Reshaping a minibinder against a GFA family protein

The surface that the binder covered, on a GFA family protein from Roseobacteraceae, was a patch of strands and neighbouring loops in which hydrophobic side chains lay among charged ones. The binder, a helical protein of 71 residues, met it mainly with its second helix and the loop leading into it. Every structure and binding effect described here was computed, not measured.

Target sequence: MTAFNGHGRCLCGAVHYEIASPPVRTTICYCRFCQRASGGAQVILPVLARADFAFVTGDPATSTHVSEGSGKELNLRFCGDCGTRVAIEFERFPEMIGLYAGTLEDPSIVPLGPESAKQIFVSSARPGTVLWAGLPTYWNHAAAPDGTPEKAVTLARPMPVEEVRFD

Starting binder: SLAEAFAELRRVVQPMGDEAVFALFAFTRRYEAAESEAEGEAVFQESIAYFESIPGLRPIAERGRELFRER

Each round made one or two swaps in the parent, the best binder so far, and compared the result with it.

The first round combined Phe22Ile and Phe25Tyr on helix 2. Phe22 had rested against the target's Arg25, Val47, Phe93 and Met96, and Phe25 against its Val24, Ala49 and Met96. Our model suggested that the pair hindered recognition of the target, so the parent stayed. No reliable binding pose emerged. Reshaping two central side chains at once may have unsettled the fit in this background.

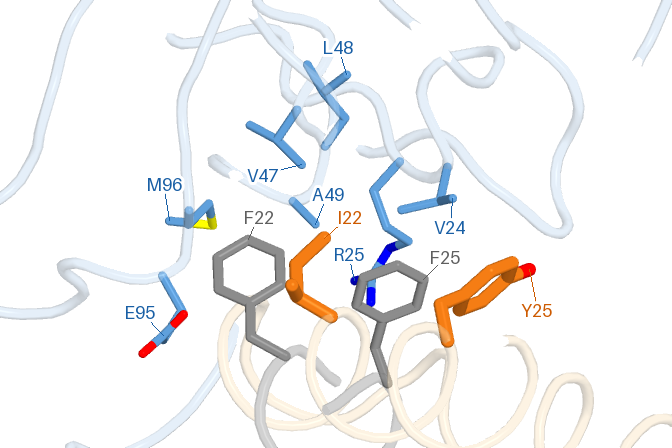
Phe22Ile and Phe25Tyr near the target's Val24, Val47 and Met96, with old side chains in gray, new ones in orange and target residues in blue. Dashes in these pictures mark polar contacts in a single prediction; the text goes by what most predictions agree on, which may be fewer bonds.

Round two made Met16Glu and Phe25Val. Met16, in the loop, had touched the target's Pro149 and hydrogen bonded to its Arg25 through the backbone, while Phe25 had covered the target's Val24, Ala49 and Met96. The swaps made for a worse predicted binder and were dropped. The pose became uncertain. Glutamate is a poor partner for a proline ring and valine has less reach than phenylalanine, so either could have been responsible.

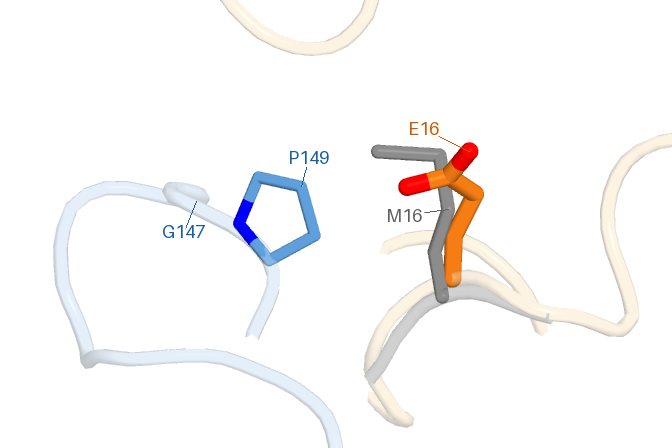
Met16Glu beside the target's Gly147 and Pro149.

Round three tried Ala26Ile on helix 2, where alanine had only grazed the target's Glu95. Carrying it, the binder was predicted to attach more firmly, and it became the parent. Isoleucine lay against the target's Glu95 and Met96, while the binder's Glu19 reached target Phe93 and its Gln14 left target Glu115. The larger hydrophobic side chain probably filled space that alanine had left empty.

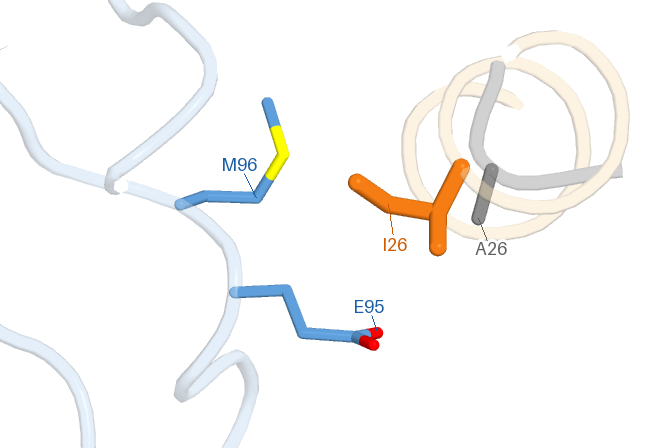
Ala26Ile with the target's Glu95 and Met96.

Round four paired Val21Ser with Phe25Met. Val21 had leaned on the target's Arg25, and Phe25 on its Val24, Ala49 and Met96. Put simply, the modelled binder stuck far less tightly, and the parent was kept. It found no dependable pose. Serine offers little to the hydrocarbon stem of an arginine, and methionine is floppier than a ring, so both may have loosened the packing.

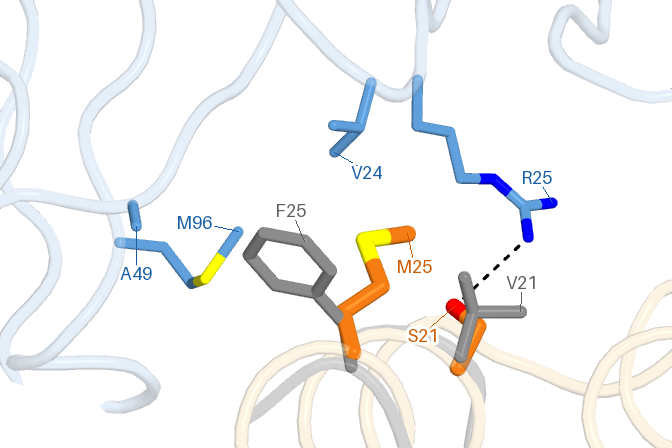
Val21Ser and Phe25Met near the target's Val24, Arg25, Ala49 and Met96.

Round five brought Gln14Tyr together with Phe25Tyr. Gln14, on helix 1, had made a backbone hydrogen bond to the target's Arg25, and Phe25 still sat on target Val24, Ala49 and Met96. Our model suggested that the pair enhanced recognition, and both were carried forward. Tyr14 kept the bond and added packing against the target's Pro114 and Glu115, while Tyr25 retained the phenylalanine's partners. Broader coverage may have helped, though neither swap could be credited alone.

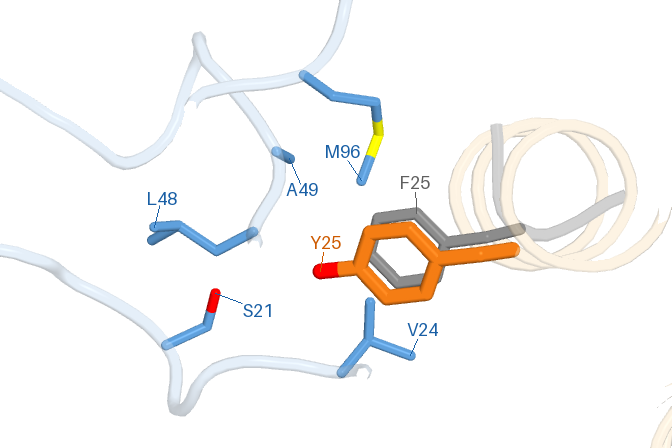
Phe25Tyr among the target's Ser21, Val24, Leu48, Ala49 and Met96.

Round six made Asp18Met on helix 2. The aspartate had formed salt bridges with the target's Arg25 and Lys118 and touched its Phe93. This made for a far worse binder in the prediction, and it was discarded. The binder could no longer be placed with confidence, probably because methionine offered nothing to the two positive charges.

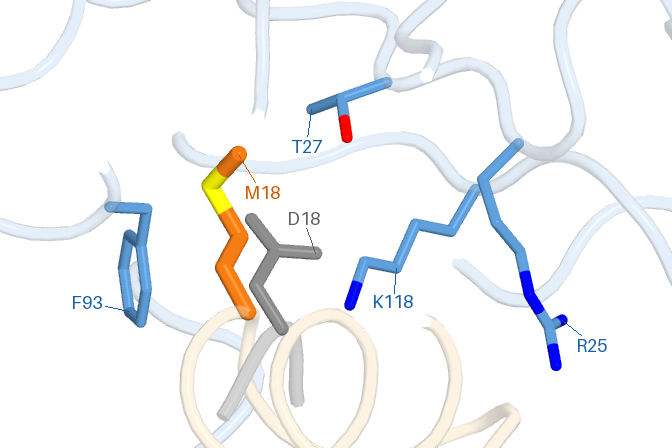
Asp18Met facing the target's Arg25, Thr27, Phe93 and Lys118.

Round seven joined Met16Thr to Arg29His. Met16 had contacted the target's Arg25 and Pro149, while Arg29, on helix 2, had touched target Ala49 and formed a salt bridge with target Asp52. With these swaps the binder was expected to attach far less firmly, so the parent stood. Thr16 kept both contacts and Tyr14 gained some, but His29 had no lasting partner. Histidine is shorter than arginine and mostly uncharged, which made the lost salt bridge the likelier cause.

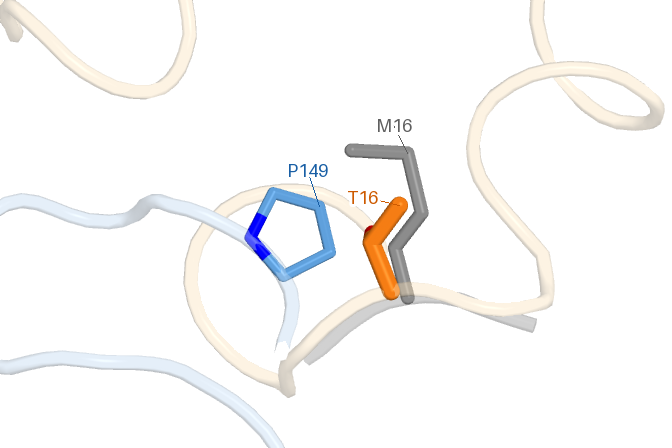
Met16Thr next to the target's Pro149.

Round eight tested Tyr14Phe. The tyrosine had lain against the target's Pro114 and Glu115, with a backbone bond to its Arg25. The binder was predicted to stick about as tightly as before, and tyrosine stayed. Phenylalanine kept those contacts and extended to the target's Ser116 and Ala117, while the binder's Leu57 lost touch with target Gly147. The hydroxyl appeared dispensable.

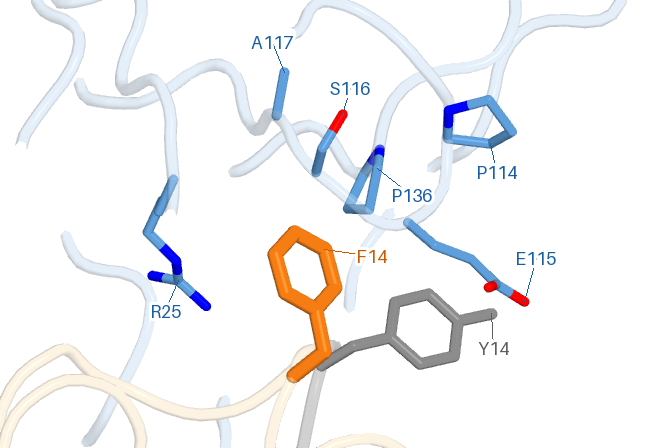
Tyr14Phe along the target's Pro114, Glu115, Ser116 and Ala117.

Round nine combined Glu19Pro and Phe22Tyr. Glu19 had formed a salt bridge with the target's Arg92, and Phe22 had nestled among its Arg25, Val47, Phe93 and Met96. The model suggested that the pair hindered recognition, and neither was kept. Tyr22 held the same partners, whereas Pro19 touched target Phe93 and gave up the salt bridge. That loss, or a hydroxyl in hydrophobic surroundings, could have explained the decline.

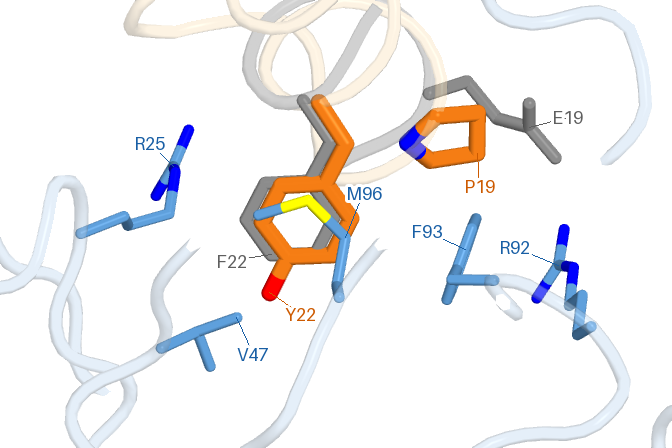
Glu19Pro and Phe22Tyr near the target's Val47, Arg92, Phe93 and Met96.

Round ten changed the same phenylalanine alone, with Phe22Gln, amid the target's Arg25, Val47, Phe93 and Met96. It made for a much worse predicted binder and was set aside. No trustworthy pose remained. A polar amide was probably a poor filling for this largely hydrophobic site.

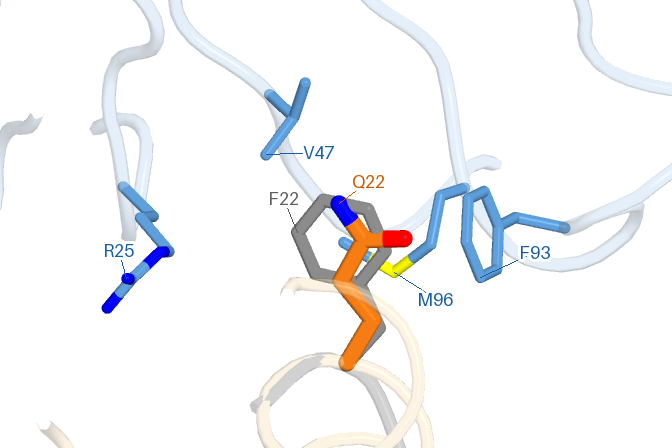
Phe22Gln amid the target's Arg25, Val47, Phe93 and Met96.

Round eleven tried Asp18Asn, at the residue that bridged the target's Arg25 and Lys118. Carrying it, the modelled binder attached far less firmly, and aspartate was retained. Asparagine hydrogen bonded to the target's Arg25, Thr27 and Lys118, but the salt bridges were gone, and the binder's Phe22 and Tyr25 lost some packing. Since asparagine has nearly the shape of aspartate, this result and the methionine result together pointed to a need for the negative charge.

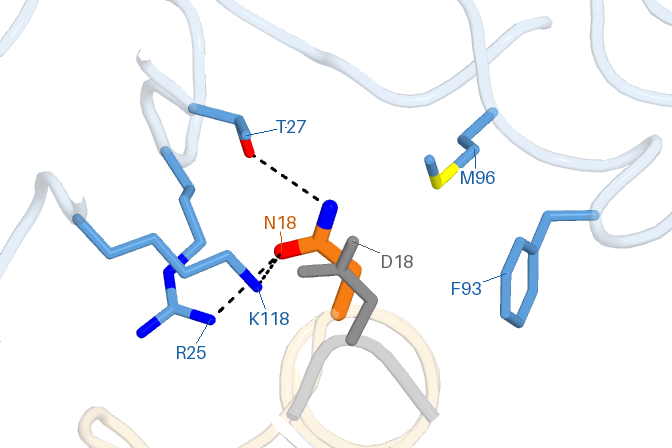
Asp18Asn with the target's Arg25, Thr27, Phe93, Met96 and Lys118.

Round twelve paired Met16Tyr with Phe22Ile. Met16 had engaged the target's Arg25 and Pro149, and Phe22 its Arg25, Val47, Phe93 and Met96. Put simply, the binder was predicted to stick more tightly, and it became the parent. Tyr16 kept methionine's contacts. Ile22 left target Arg25 and added target Val24 and Leu48, while the binder's Asp18 gained a hydrogen bond to target Thr27 and its Pro15 lost one to target Tyr138. A ring against proline or a better seated isoleucine may have helped. Ile22 and Tyr25 had fared poorly together in round one, so their value apparently depended on the surrounding residues.

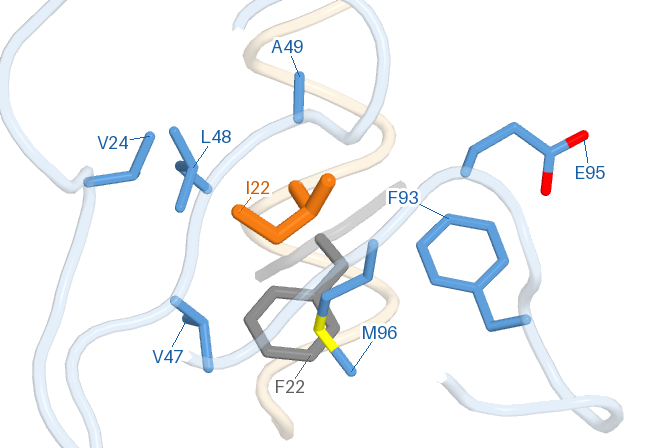
Phe22Ile among the target's Val24, Val47, Leu48, Phe93 and Met96.

Round thirteen made Tyr16Met and Glu19Leu. Tyr16 had contacted the target's Arg25 and Pro149, while Glu19 had lain against its Arg92 and Phe93, forming a salt bridge with the arginine. Our model suggested that the swaps greatly hindered recognition, so the parent remained. Leu19 kept the packing without the charge, and Met16 merely brushed the target's Ala142 and Gly147. As methionine had served in earlier parents, the missing salt bridge was a plausible cause, though the loop's weaker contact may also have counted.

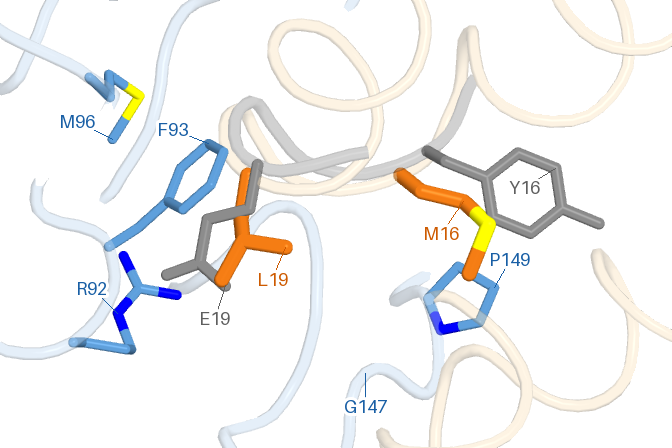
Tyr16Met and Glu19Leu near the target's Arg92, Phe93, Gly147 and Pro149.

Round fourteen introduced Ile22Arg and Tyr25Lys. Ile22 had sat among the target's Val24, Val47, Leu48, Phe93 and Met96. Tyr25 had covered target Val24 and Ala49 and, in this parent, hydrogen bonded to target Asp52. The pair made for a far worse computed binder and was rejected. There was no convincing pose, probably because burying positive charges on a hydrophobic patch near the target's Arg25 was costly.

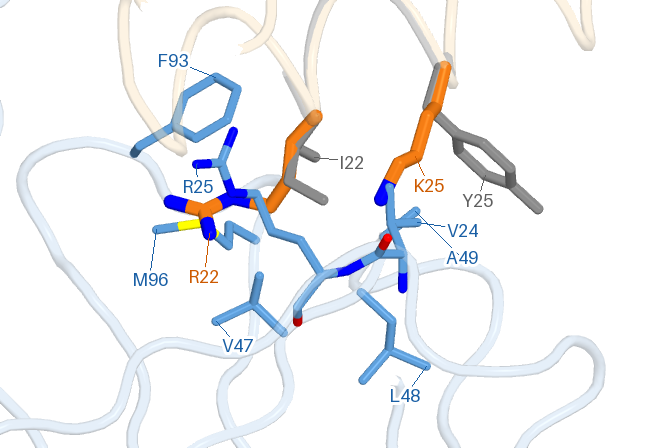
Ile22Arg and Tyr25Lys, laid onto the parent's pose, near the target's Val24, Arg25, Val47 and Met96.

Round fifteen combined Ala23Val and Ile54Thr. Ala23, on helix 2, had scarcely reached the target's Phe93, and Ile54, in a loop, had only skimmed its Asp146. With both, the binder was expected to attach less firmly, and they were dropped. Val23 now pressed on target Phe93, Thr54 remained marginal, and the binder's Glu19 lost packing against target Arg92. These small shifts did not clearly explain the result.

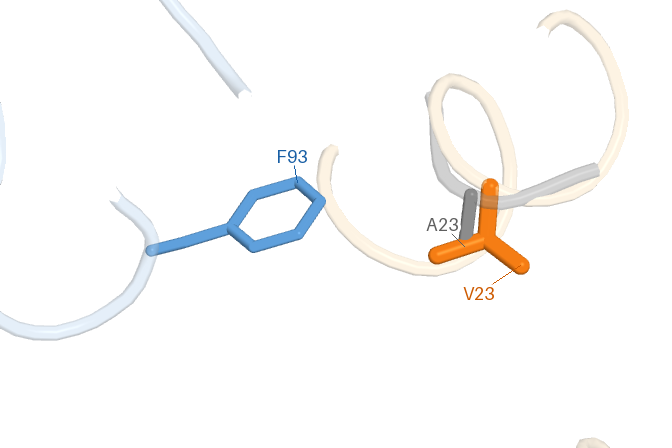
Ala23Val beside the target's Phe93.

Round sixteen made Tyr14Gln and Ser47Met. By now Tyr14 lay along the target's Pro114, Glu115 and Ser116 and hydrogen bonded to the backbones of target Pro114 and Ala117, besides its bond to target Arg25. The binder's Ser47, on helix 3, had no regular partner. The variant was predicted to stick about as well as before, and the parent was kept. Gln14 retained only the backbone bond to target Arg25, and Met47 made no stable contact. Tyrosine's extra contacts therefore seemed to add little in this background.

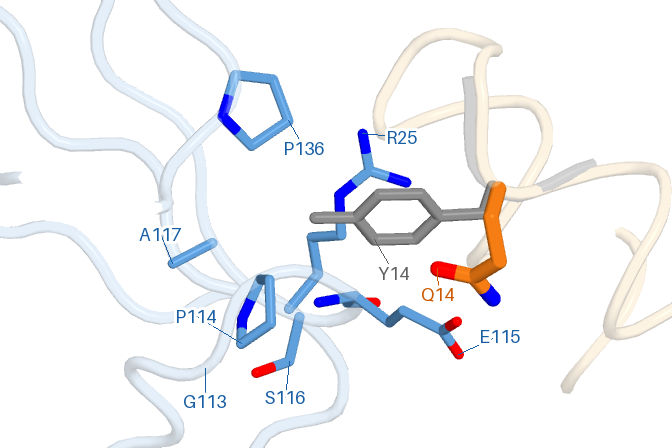
Tyr14Gln near the target's Arg25, Pro114, Glu115, Ser116 and Ala117.

Round seventeen tested Glu52Asp on the binder's helix 3, where glutamate had made no persistent target contact. The model suggested that recognition was essentially unaffected, and the parent stayed. Aspartate also stood clear of the target, consistent with a conservative change outside the interface.

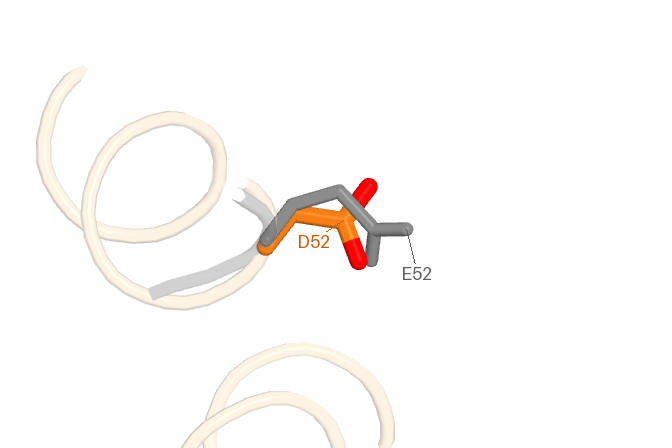
Glu52Asp, with no target residue close enough to be drawn.

Round eighteen paired Tyr16Pro with Gly17Phe in the loop. Tyr16 had touched the target's Pro149 and bonded through its backbone to target Arg25, while Gly17 had lightly brushed target Arg25 and Ala143. The swaps made for a far worse predicted binder and were not kept. Pro16 met the target's Ala142, Ala143 and Pro149, and Phe17 its Ala143 and Gly147, but binder positions 14 and 16 both lost their backbone bonds to target Arg25. Adding a rigid proline and removing a flexible glycine probably distorted the loop.

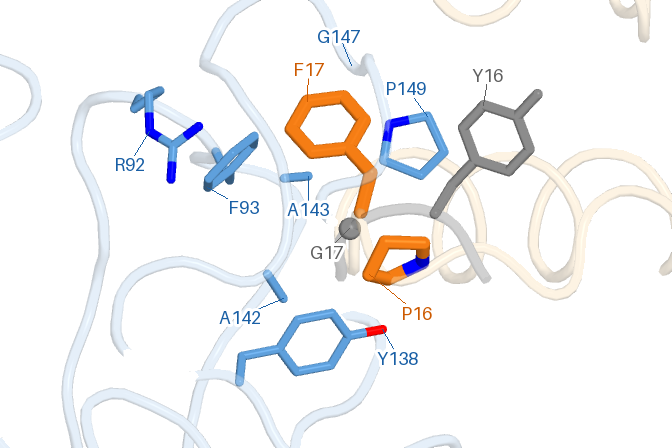
Tyr16Pro and Gly17Phe near the target's Ala142, Ala143, Gly147 and Pro149.

The best design overall came from round twelve and carried Gln14Tyr, Met16Tyr, Phe22Ile, Phe25Tyr and Ala26Ile. It was predicted to bind far better than the starting design, with a confidently modelled interface.

Final binder: SLAEAFAELRRVVYPYGDEAVIALYIFTRRYEAAESEAEGEAVFQESIAYFESIPGLRPIAERGRELFRER

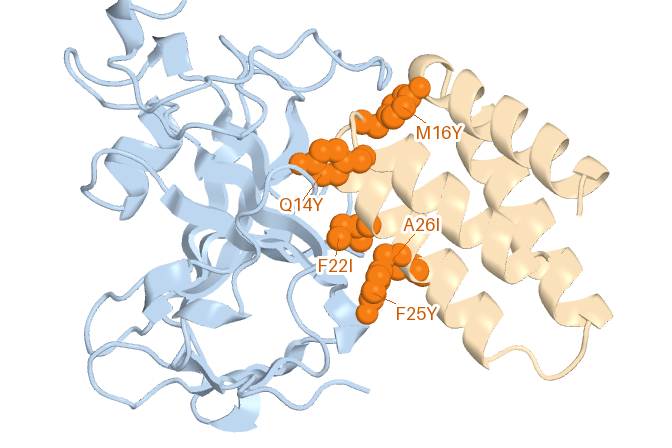
The whole final complex, with the target in pale blue, the binder in pale orange and the side chains that differ from the start as orange spheres.

For this target, the predictions favored a hydrophobic centre on helix 2 with well-placed charges around it. Binder position 22 suited isoleucine or phenylalanine against the target's Val47, Phe93 and Met96. Position 25 suited an aromatic ring over target Val24 and Ala49, and position 26 did better with isoleucine than alanine, ending up against target Ala49. The clearest charge requirement was the binder's Asp18, facing target Arg25 and Lys118. The predictions also favored keeping its Glu19 opposite target Arg92, Arg29 opposite target Asp52 and Val21 on target Arg25, although these were changed only in pairs.

In the binder's loop, they favored tyrosine or methionine at position 16, glycine at 17 and intact backbone bonds to target Arg25, while position 14 accepted several side chains. They argued against neutralizing the salt bridges, putting an amide or a positive charge at position 22, and stiffening the loop, even when such swaps added contacts.